# Nanobody substitutions against the CRISPR-associated protein Cas2

Target, bacterial Cas2: MIVVVTRDVAPRFRGFLASCMLEIGPGIYTSPTMSKGVRDRVWNVLEEWFDLLGGGSILMTWKDTESPSYQGILTLGTPPVSIVAHDGIYLTRR

Starting nanobody: QVQLVESGGGLVQPGGSLRLSCAASGFTYEIVRMGWYRQAPGKQRELVARFSKHRGTSYADSVKGRFTISGDNAKNTVYLQMNSLKPEDTAVYYCNALELLDEETLRHRDYWGQGTQVTVSS

This is the structural model for those sequences.
């Protein structure tokens, strides 16, 4: 399962994500079976567009069986809280 | 038209320092990202450091804490300060700039310098 959450992004971000993921709420996209290779390519598109346009924020998270936290997290823009690793798990810091 | 001119490369001993410069000229639109890539013989070109208007600075893990990217807006110049150099840093270093031509279509162009050789050897 992969989840992407967008906030205040240009319309092309949401259009792109809708083309390859299920929108389950406003700006919230999921894919139950997306491969690591496809996920990485999706993220590369989001990064390049963010470098060109900027804007709000994007968060991607997925199950990562190869990491101690079992969770991958990637972000673009300024999230409302900081995410830090502590003892192999992700925590939030305000 | 657009030119990226690197300078500051050379031969240095391990533990030494070098400062690379990249002067950009001739662009018509906004440069939204500038950075440094490197390529060792027989290897793929890799990102070293970049500055993005919308994302700030980022570094490859292999150079964090040793390299610093900075800029001088008055001179349209980006710098790479390389400290604590290692033989593994030996490569041709390329300056890269991303010009955004049209926000509506995301038309853009990448520009590359000719490269400057950095050699770290005793």
């Amino acid at each position: 399962m992969i989840v992407v959450v967008t906030r205040d992004v240009a319309p092309r971000f949401r259009g792109f994500l809708a083309s390859c993921m299920l929108e389950i709420g406003p700006g919230i996209y999921t894919s139950p079976t997306m491969s690591k290779g496809v996920r990485d390519r999706v993220w590369n598109v989001l990064e390049e567009w963010f470098d060109l346009l900027g804007g709000g924020s994007i968060l991607m998270t997925w199950k990562d069986t190869e990491s101690p936290s079992y969770q991958g997290i990637l972000t673009l823009g300024t999230p409302p809280v900081s995410i830090v690793a502590h003892d192999g798990i992700y925590l939030t810091r305000r | 038209q657009v030119q990226l001119v690197e300078s500051g490369g050379g031969l240095v001993q391990p533990g030494g320092s070098l400062r690379l410069s990249c002067a950009a000229s001739g662009f018509t639109y906004e440069i939204v990202r500038m950075g440094w890539y490197r390529q060792a013989p027989g290897k793929q070109r890799e990102l070293v450091a970049r500055f993005s208007k919308h994302r700030g600075t980022s570094y490859a893990d292999s150079v964090k804490g040793r390299f610093t990217i900075s800029g001088d807006n008055a001179k349209n110049t980006v710098y790479l300060q390389m400290n604590s150099l290692k033989p593994e840093d030996t490569a041709v270093y390329y300056c890269n700039a991303l010009e955004l031509l049209d926000e509506e279509t995301l038309r853009h162009r990448d520009y590359w310098g000719q490269g400057t050789q950095v050699t770290v050897s005793s």

The site is mostly helical, comprising target Arg12 and the stretch from Glu47 to Leu53, with Gly54 in a loop and Leu76 on a strand. It mixes acidic and hydrophobic side chains, and all three nanobody CDR loops reach it. Each chain is numbered sequentially, without an antibody numbering scheme, and all substitutions are in the binder. Every structure and outcome here is computed rather than measured.

## 1. Position 106

Our model suggests that arginine in place of Leu106 greatly hinders recognition of the target. In the starting design, this CDR3 leucine rests against target Arg12, Trp49, Leu52 and Leu53, whereas the mutant has no reliable pose. A positive charge probably suits neither the hydrophobic patch nor the neighbouring arginine.

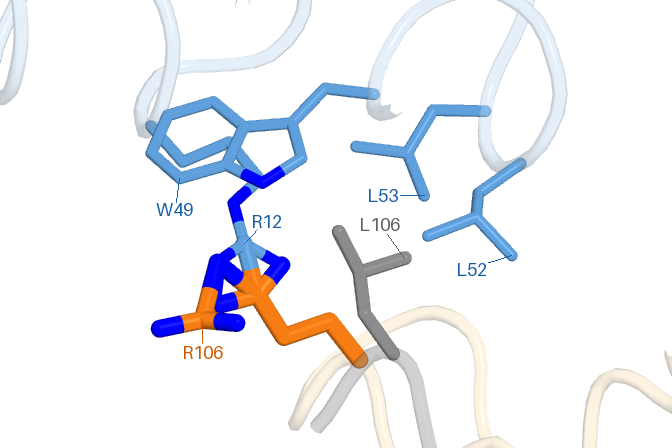
Arginine in place of Leu106 near target Arg12, Trp49, Leu52 and Leu53, with the old side chain gray, the new one orange and the target blue. Throughout, dashed lines are the polar contacts of just the one model drawn; only those that persist from model to model count as bonds in the text.

## 2. Position 106

Predicted affinity with lysine in place of Leu106 falls sharply. The model cannot place this mutant with confidence. Lysine is slimmer than arginine, but presumably brings the same unwelcome charge to the patch that leucine covers.

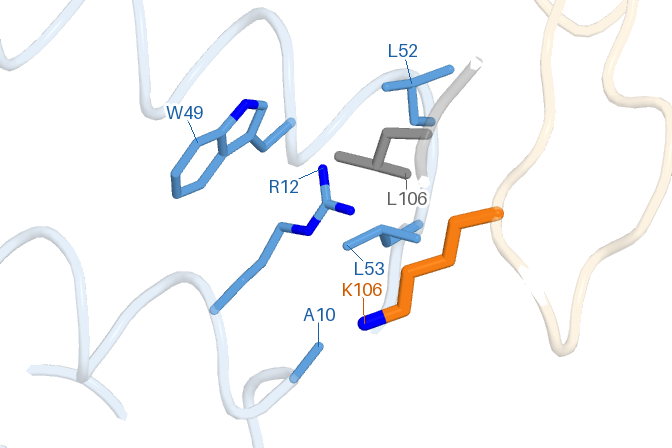
Lysine in place of Leu106, with target Arg12, Trp49, Leu52 and Leu53.

## 3. Position 106

Relative to the running best, tryptophan in place of Leu106 weakens the predicted association, though less severely than the charged residues do. The pose is again uncertain. Tryptophan is hydrophobic but large and flat, so shape probably matters here too.

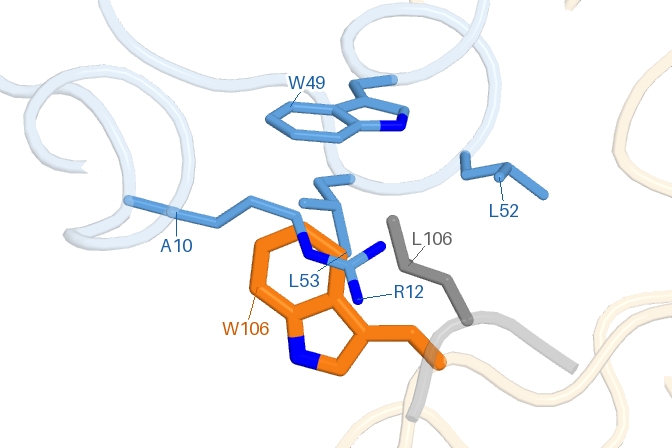
Tryptophan in place of Leu106, with target Arg12, Trp49, Leu52 and Leu53.

## 4. Position 108

Our model suggests that arginine in place of His108 has little effect on recognition. It keeps this CDR3 position's contact with target Leu52 and adds a salt bridge to Glu48, while binder Arg55 comes to lie against target Asp51. The additions bring no clear benefit, and the starting design remains the running best.

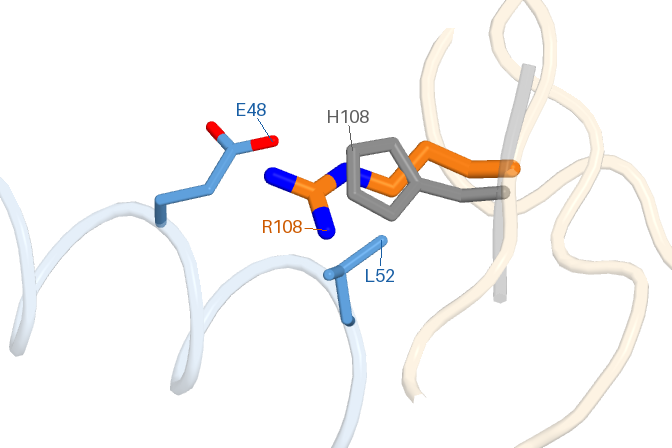
Arginine in place of His108, with target Glu48 and Leu52.

## 5. Position 55

Predicted affinity with leucine in place of Arg55 goes up. The CDR2 arginine lies against target Glu47, Phe50 and Leu76 and forms salt bridges with Glu47 and Asp51. Leucine simply rests on Asp51, which binder His54 now also touches.

The lost contacts do not explain the gain. Possibly those salt bridges fail to repay the cost of immobilizing a long, charged side chain and stripping away its water. This mutant becomes the running best.

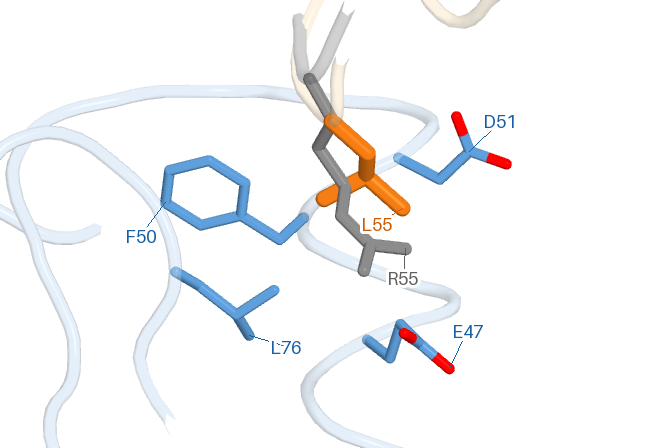
Leucine in place of Arg55, with target Glu47, Phe50, Asp51 and Leu76.

## 6. Position 108

Relative to the running best, which now carries Leu55, arginine in place of His108 strengthens the predicted association. As in mutant 4, it retains histidine's contact with target Leu52 and pairs with the acidic Glu48. These contacts do not reveal why it helps only now, but the background evidently matters. Arg108 is carried forward.

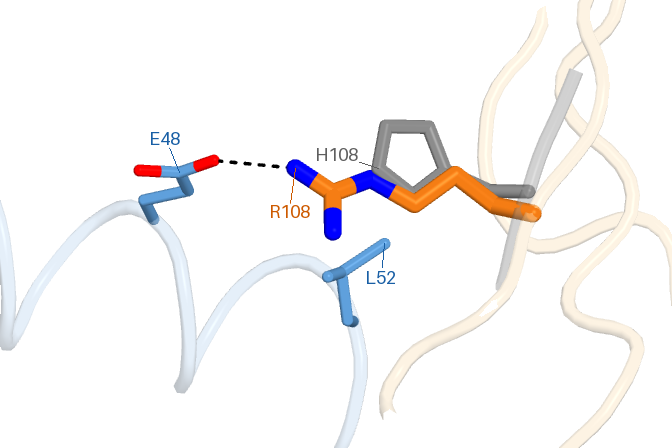
Arginine in place of His108, beside target Glu48 and Leu52.

## 7. Positions 32, 104, 105 and 106

This mutant has isoleucine in place of Val32, glutamine in place of Glu104, asparagine in place of Thr105 and tyrosine in place of Leu106. Our model suggests that the set greatly hinders recognition, and it finds no dependable pose.

In the running best, Val32 grazes target Asp51 and Leu52, Thr105 grazes Arg12, and Glu104 makes a backbone hydrogen bond with Arg12. Losing Leu106 is a plausible cause, but is not isolated here.

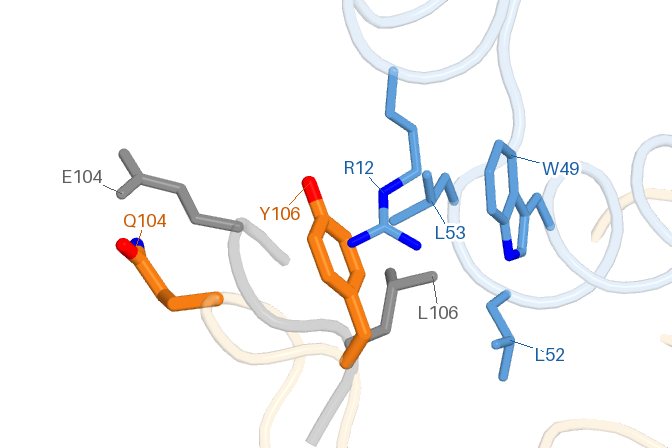
Tyrosine in place of Leu106 and glutamine in place of Glu104, with target Arg12, Trp49, Leu52 and Leu53.

## 8. Position 32

Predicted affinity with phenylalanine in place of Val32 drops steeply. Where the CDR1 valine only brushes target Asp51 and Leu52, the ring presses on Leu52, and the pose shifts. Binder Arg33 gains a salt bridge to target Glu48 and binder Leu55 meets Glu47, but binder His54 and Glu103 lose target Phe50 and Leu53, respectively. The rigid ring probably cannot fit without displacing its neighbours.

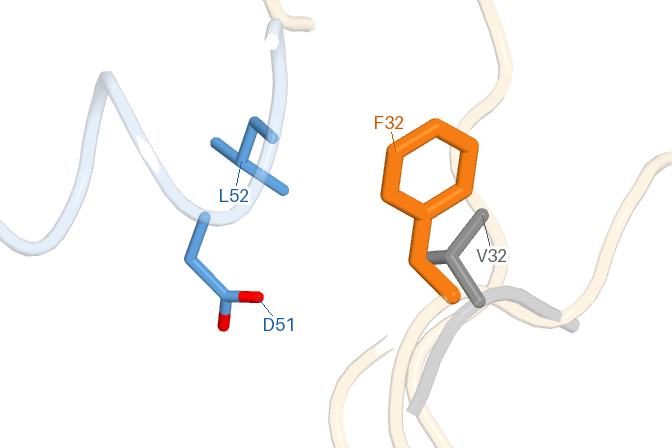
Phenylalanine in place of Val32, with target Asp51 and Leu52 and the old binder laid onto the new pose.

## 9. Position 54

Relative to the running best, asparagine in place of His54 leaves the predicted association about the same. Like histidine, it touches target Phe50, Asp51 and Gly54. It gives up Leu53 but hydrogen-bonds to the Asp51 backbone, apparently an even trade. His54 stays.

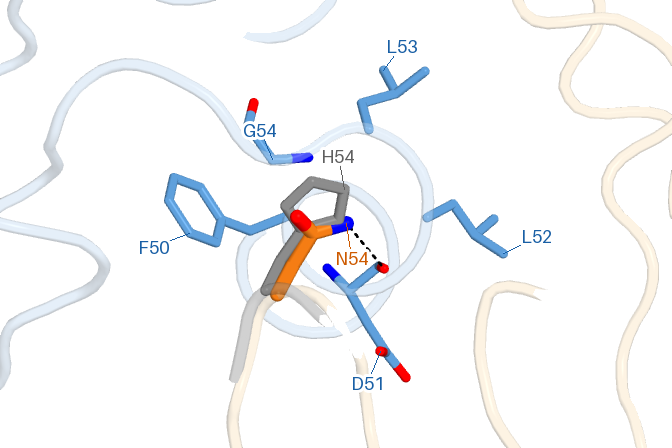
Asparagine in place of His54, with target Phe50, Asp51, Leu53 and Gly54.

## 10. Position 33

Our model suggests that histidine in place of Arg33 hardly affects recognition. This CDR1 position's salt bridge to target Asp51 becomes a hydrogen bond, and binder Val32 settles against target Leu52. A polar partner for Asp51 seems sufficient, without a full charge. The running best is unchanged.

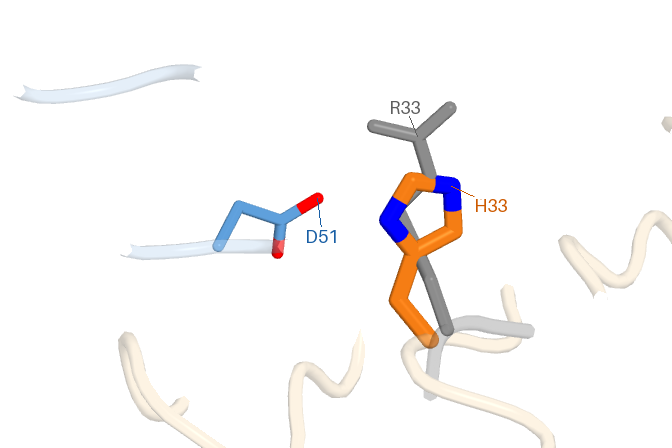
Histidine in place of Arg33, with target Asp51.

## 11. Positions 32, 33, 51 and 54

This mutant has lysine in place of Val32, histidine in place of Arg33, leucine in place of Phe51 and asparagine in place of His54. Its predicted affinity goes up, and all four substitutions join the running best.

Lys32 lies along target Leu52, which valine only skims, and hydrogen-bonds to its backbone. His33 hydrogen-bonds to target Asp51, Asn54 bonds to the backbone of target Phe50 and Asp51, and binder Leu55 gains contact with Glu47. Binder position 51 has no lasting target contact before or after.

Backbone carbonyls near the end of a helix often lack partners, which may explain why donors suit this spot. His33 and Asn54 are each neutral alone, however, and the other two are never tested singly, so no one substitution earns the credit.

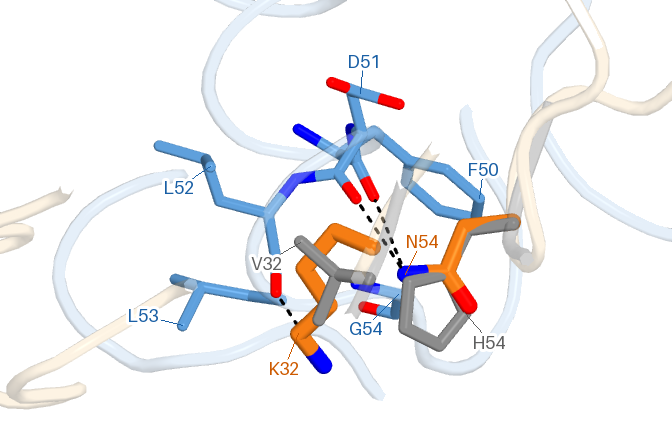
Asparagine in place of His54 and lysine in place of Val32, with target Phe50 through Gly54.

## 12. Positions 55, 104, 106 and 108

Here tyrosine stands in place of Leu55, tryptophan in place of Glu104, glutamine in place of Leu106 and lysine in place of Arg108. Relative to the running best, the predicted association is much weaker, with no trustworthy pose.

The set disturbs both Leu55, which now lies on target Glu47, Phe50 and Asp51, and the CDR3 contacts. A polar glutamine on the hydrophobic patch is one likely contributor.

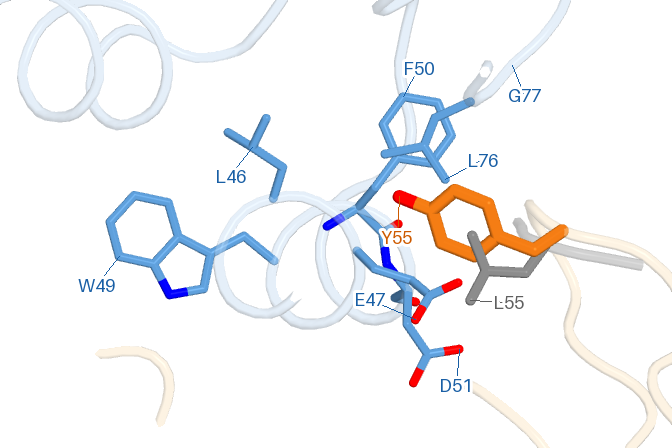
Tyrosine in place of Leu55, laid onto the earlier pose, with target Glu47, Phe50, Asp51 and Leu76.

## 13. Positions 54, 100, 104 and 106

This mutant has isoleucine in place of Asn54, serine in place of Leu100, isoleucine in place of Glu104 and threonine in place of Leu106. Our model suggests that recognition suffers badly, and the pose is unresolved.

Isoleucine cannot make asparagine's side-chain hydrogen bonds, while serine and threonine offer less hydrophobic surface than the leucines covering target Leu52. Any of these could contribute.

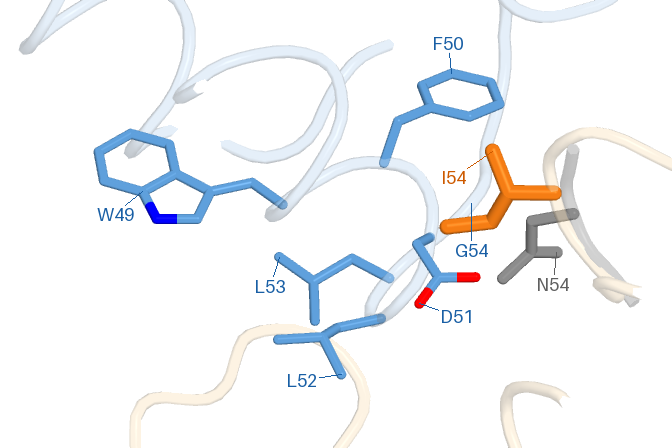
Isoleucine in place of Asn54, laid onto the earlier pose, with target Trp49 through Gly54.

## 14. Positions 32, 54, 100 and 104

The substitutions are arginine in place of Lys32, aspartate in place of Asn54, phenylalanine in place of Leu100 and isoleucine in place of Glu104. Predicted affinity goes far down, with no convincing pose, even though Leu106 remains.

Aspartate swaps a hydrogen-bond donor for a negative charge near target Asp51, and the larger residues at 32 and 100 may crowd target Leu52. Their effects cannot be separated.

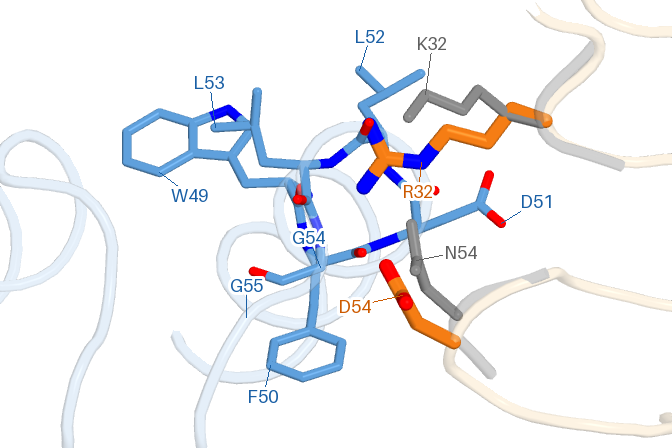
Aspartate in place of Asn54 and arginine in place of Lys32, laid onto the earlier pose, with target Trp49 through Gly55.

## 15. Positions 32, 52, 54 and 106

This mutant carries arginine in place of Lys32, valine in place of Ser52, glutamate in place of Asn54 and asparagine in place of Leu106. Relative to the running best, the predicted association weakens greatly, and no pose is well supported.

Valine lacks the hydroxyl with which Ser52 bonds to target Asp51, glutamate puts an acid nearby, and asparagine makes position 106 polar. Several of these may share the blame.

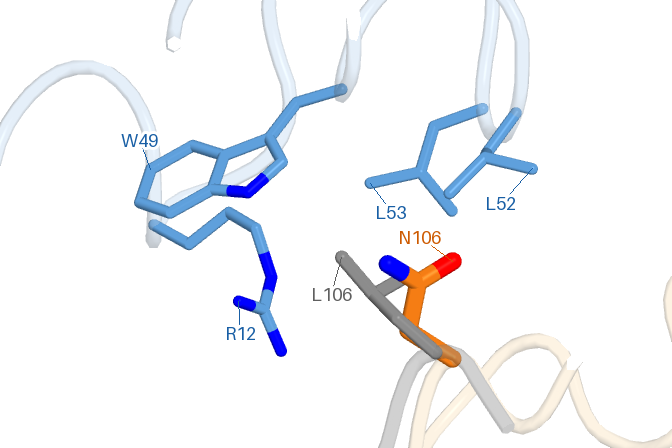
Asparagine in place of Leu106, laid onto the earlier pose, with target Arg12, Trp49, Leu52 and Leu53.

## 16. Position 55

Our model suggests that lysine in place of Leu55 hinders recognition. Lysine forms a salt bridge with target Glu47, keeps Asp51 and reaches Leu76, but loses leucine's contact with Phe50. Together with mutant 5, this implies that a compact, uncharged side chain suits the position better than a long basic one.

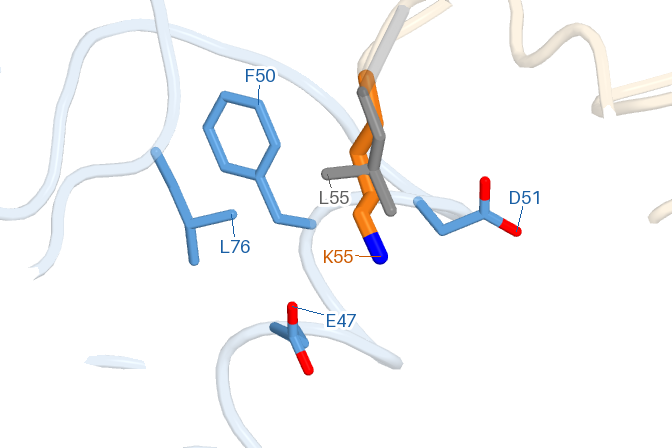
Lysine in place of Leu55, with target Glu47, Phe50, Asp51 and Leu76.

## 17. Positions 55, 98, 105 and 106

This mutant has phenylalanine in place of Leu55, glutamine in place of Leu98, leucine in place of Thr105 and tyrosine in place of Leu106. Predicted affinity falls sharply, and the binder's placement is uncertain.

Leu98 and Thr105 only graze target Leu52 and Arg12, respectively. The rings replacing the more closely packed leucines at 55 and 106 are likelier culprits, though neither is isolated.

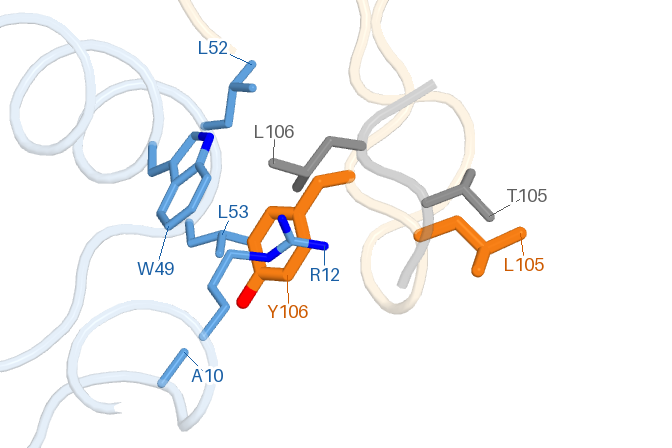
Tyrosine in place of Leu106 and leucine in place of Thr105, laid onto the earlier pose, with target Arg12, Trp49, Leu52 and Leu53.

## 18. Position 106

Relative to the running best, arginine in place of Leu106 greatly weakens the predicted association. As in mutant 1, no reliable pose replaces leucine's fit against target Arg12, Trp49, Leu52 and Leu53. The gains elsewhere do not appear to make a charge tolerable here.

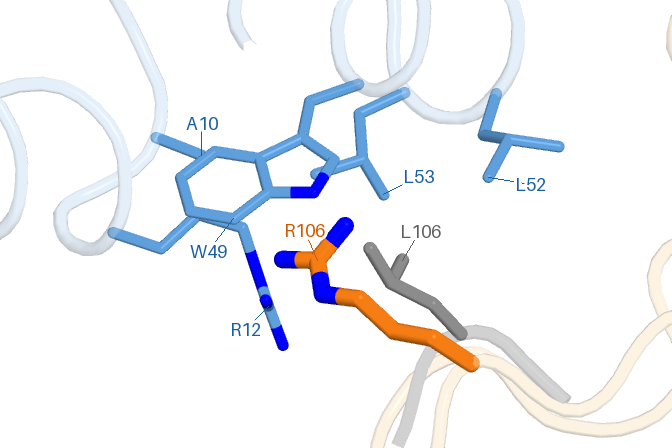
Arginine in place of Leu106, laid onto the earlier pose, with target Arg12, Trp49, Leu52 and Leu53.

## The best design and what Cas2 favors

The overall best is mutant 11: QVQLVESGGGLVQPGGSLRLSCAASGFTYEIKHMGWYRQAPGKQRELVARLSKNLGTSYADSVKGRFTISGDNAKNTVYLQMNSLKPEDTAVYYCNALELLDEETLRRRDYWGQGTQVTVSS

It differs from the start by Lys32, His33, Leu51, Asn54, Leu55 and Arg108. It is predicted to bind far better, with moderate confidence in the modelled interface.

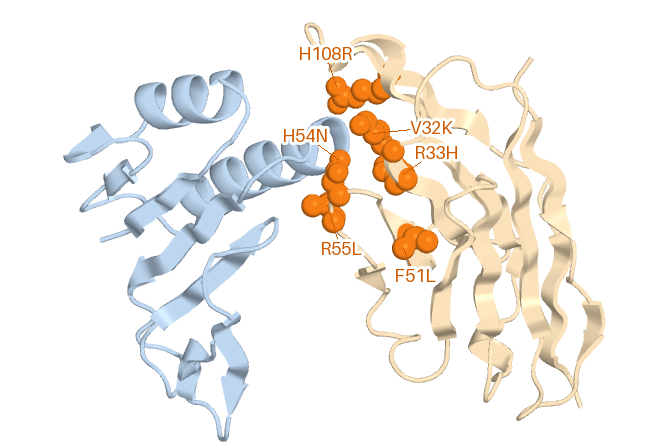
The final complex, with the target pale blue, the binder pale orange and side chains that differ from the start as orange spheres.

The predictions favor a hydrophobic CDR3 anchor. Leu106 covers target Trp49, Leu52 and Leu53 beside Arg12, and every mutant that replaces it fares worse. Around it, binder Leu100 lies on target Leu52, Glu103 touches Leu53, and Glu104 keeps its backbone hydrogen bond with Arg12. Arginine at 108 pairs with target Glu48 and helps once Leu55 is present.

In CDR1 and CDR2, the favored design presents hydrogen-bond donors: His33 and Ser52 to target Asp51, and Lys32 and Asn54 to the target backbone from Phe50 to Leu52. At position 55, leucine is preferred despite the nearby acids.

The predictions argue against a positive charge or a bulky ring at 106, phenylalanine at 32, and long basic residues at 55. Acids at 54 are also suspect, although they appear only alongside other substitutions.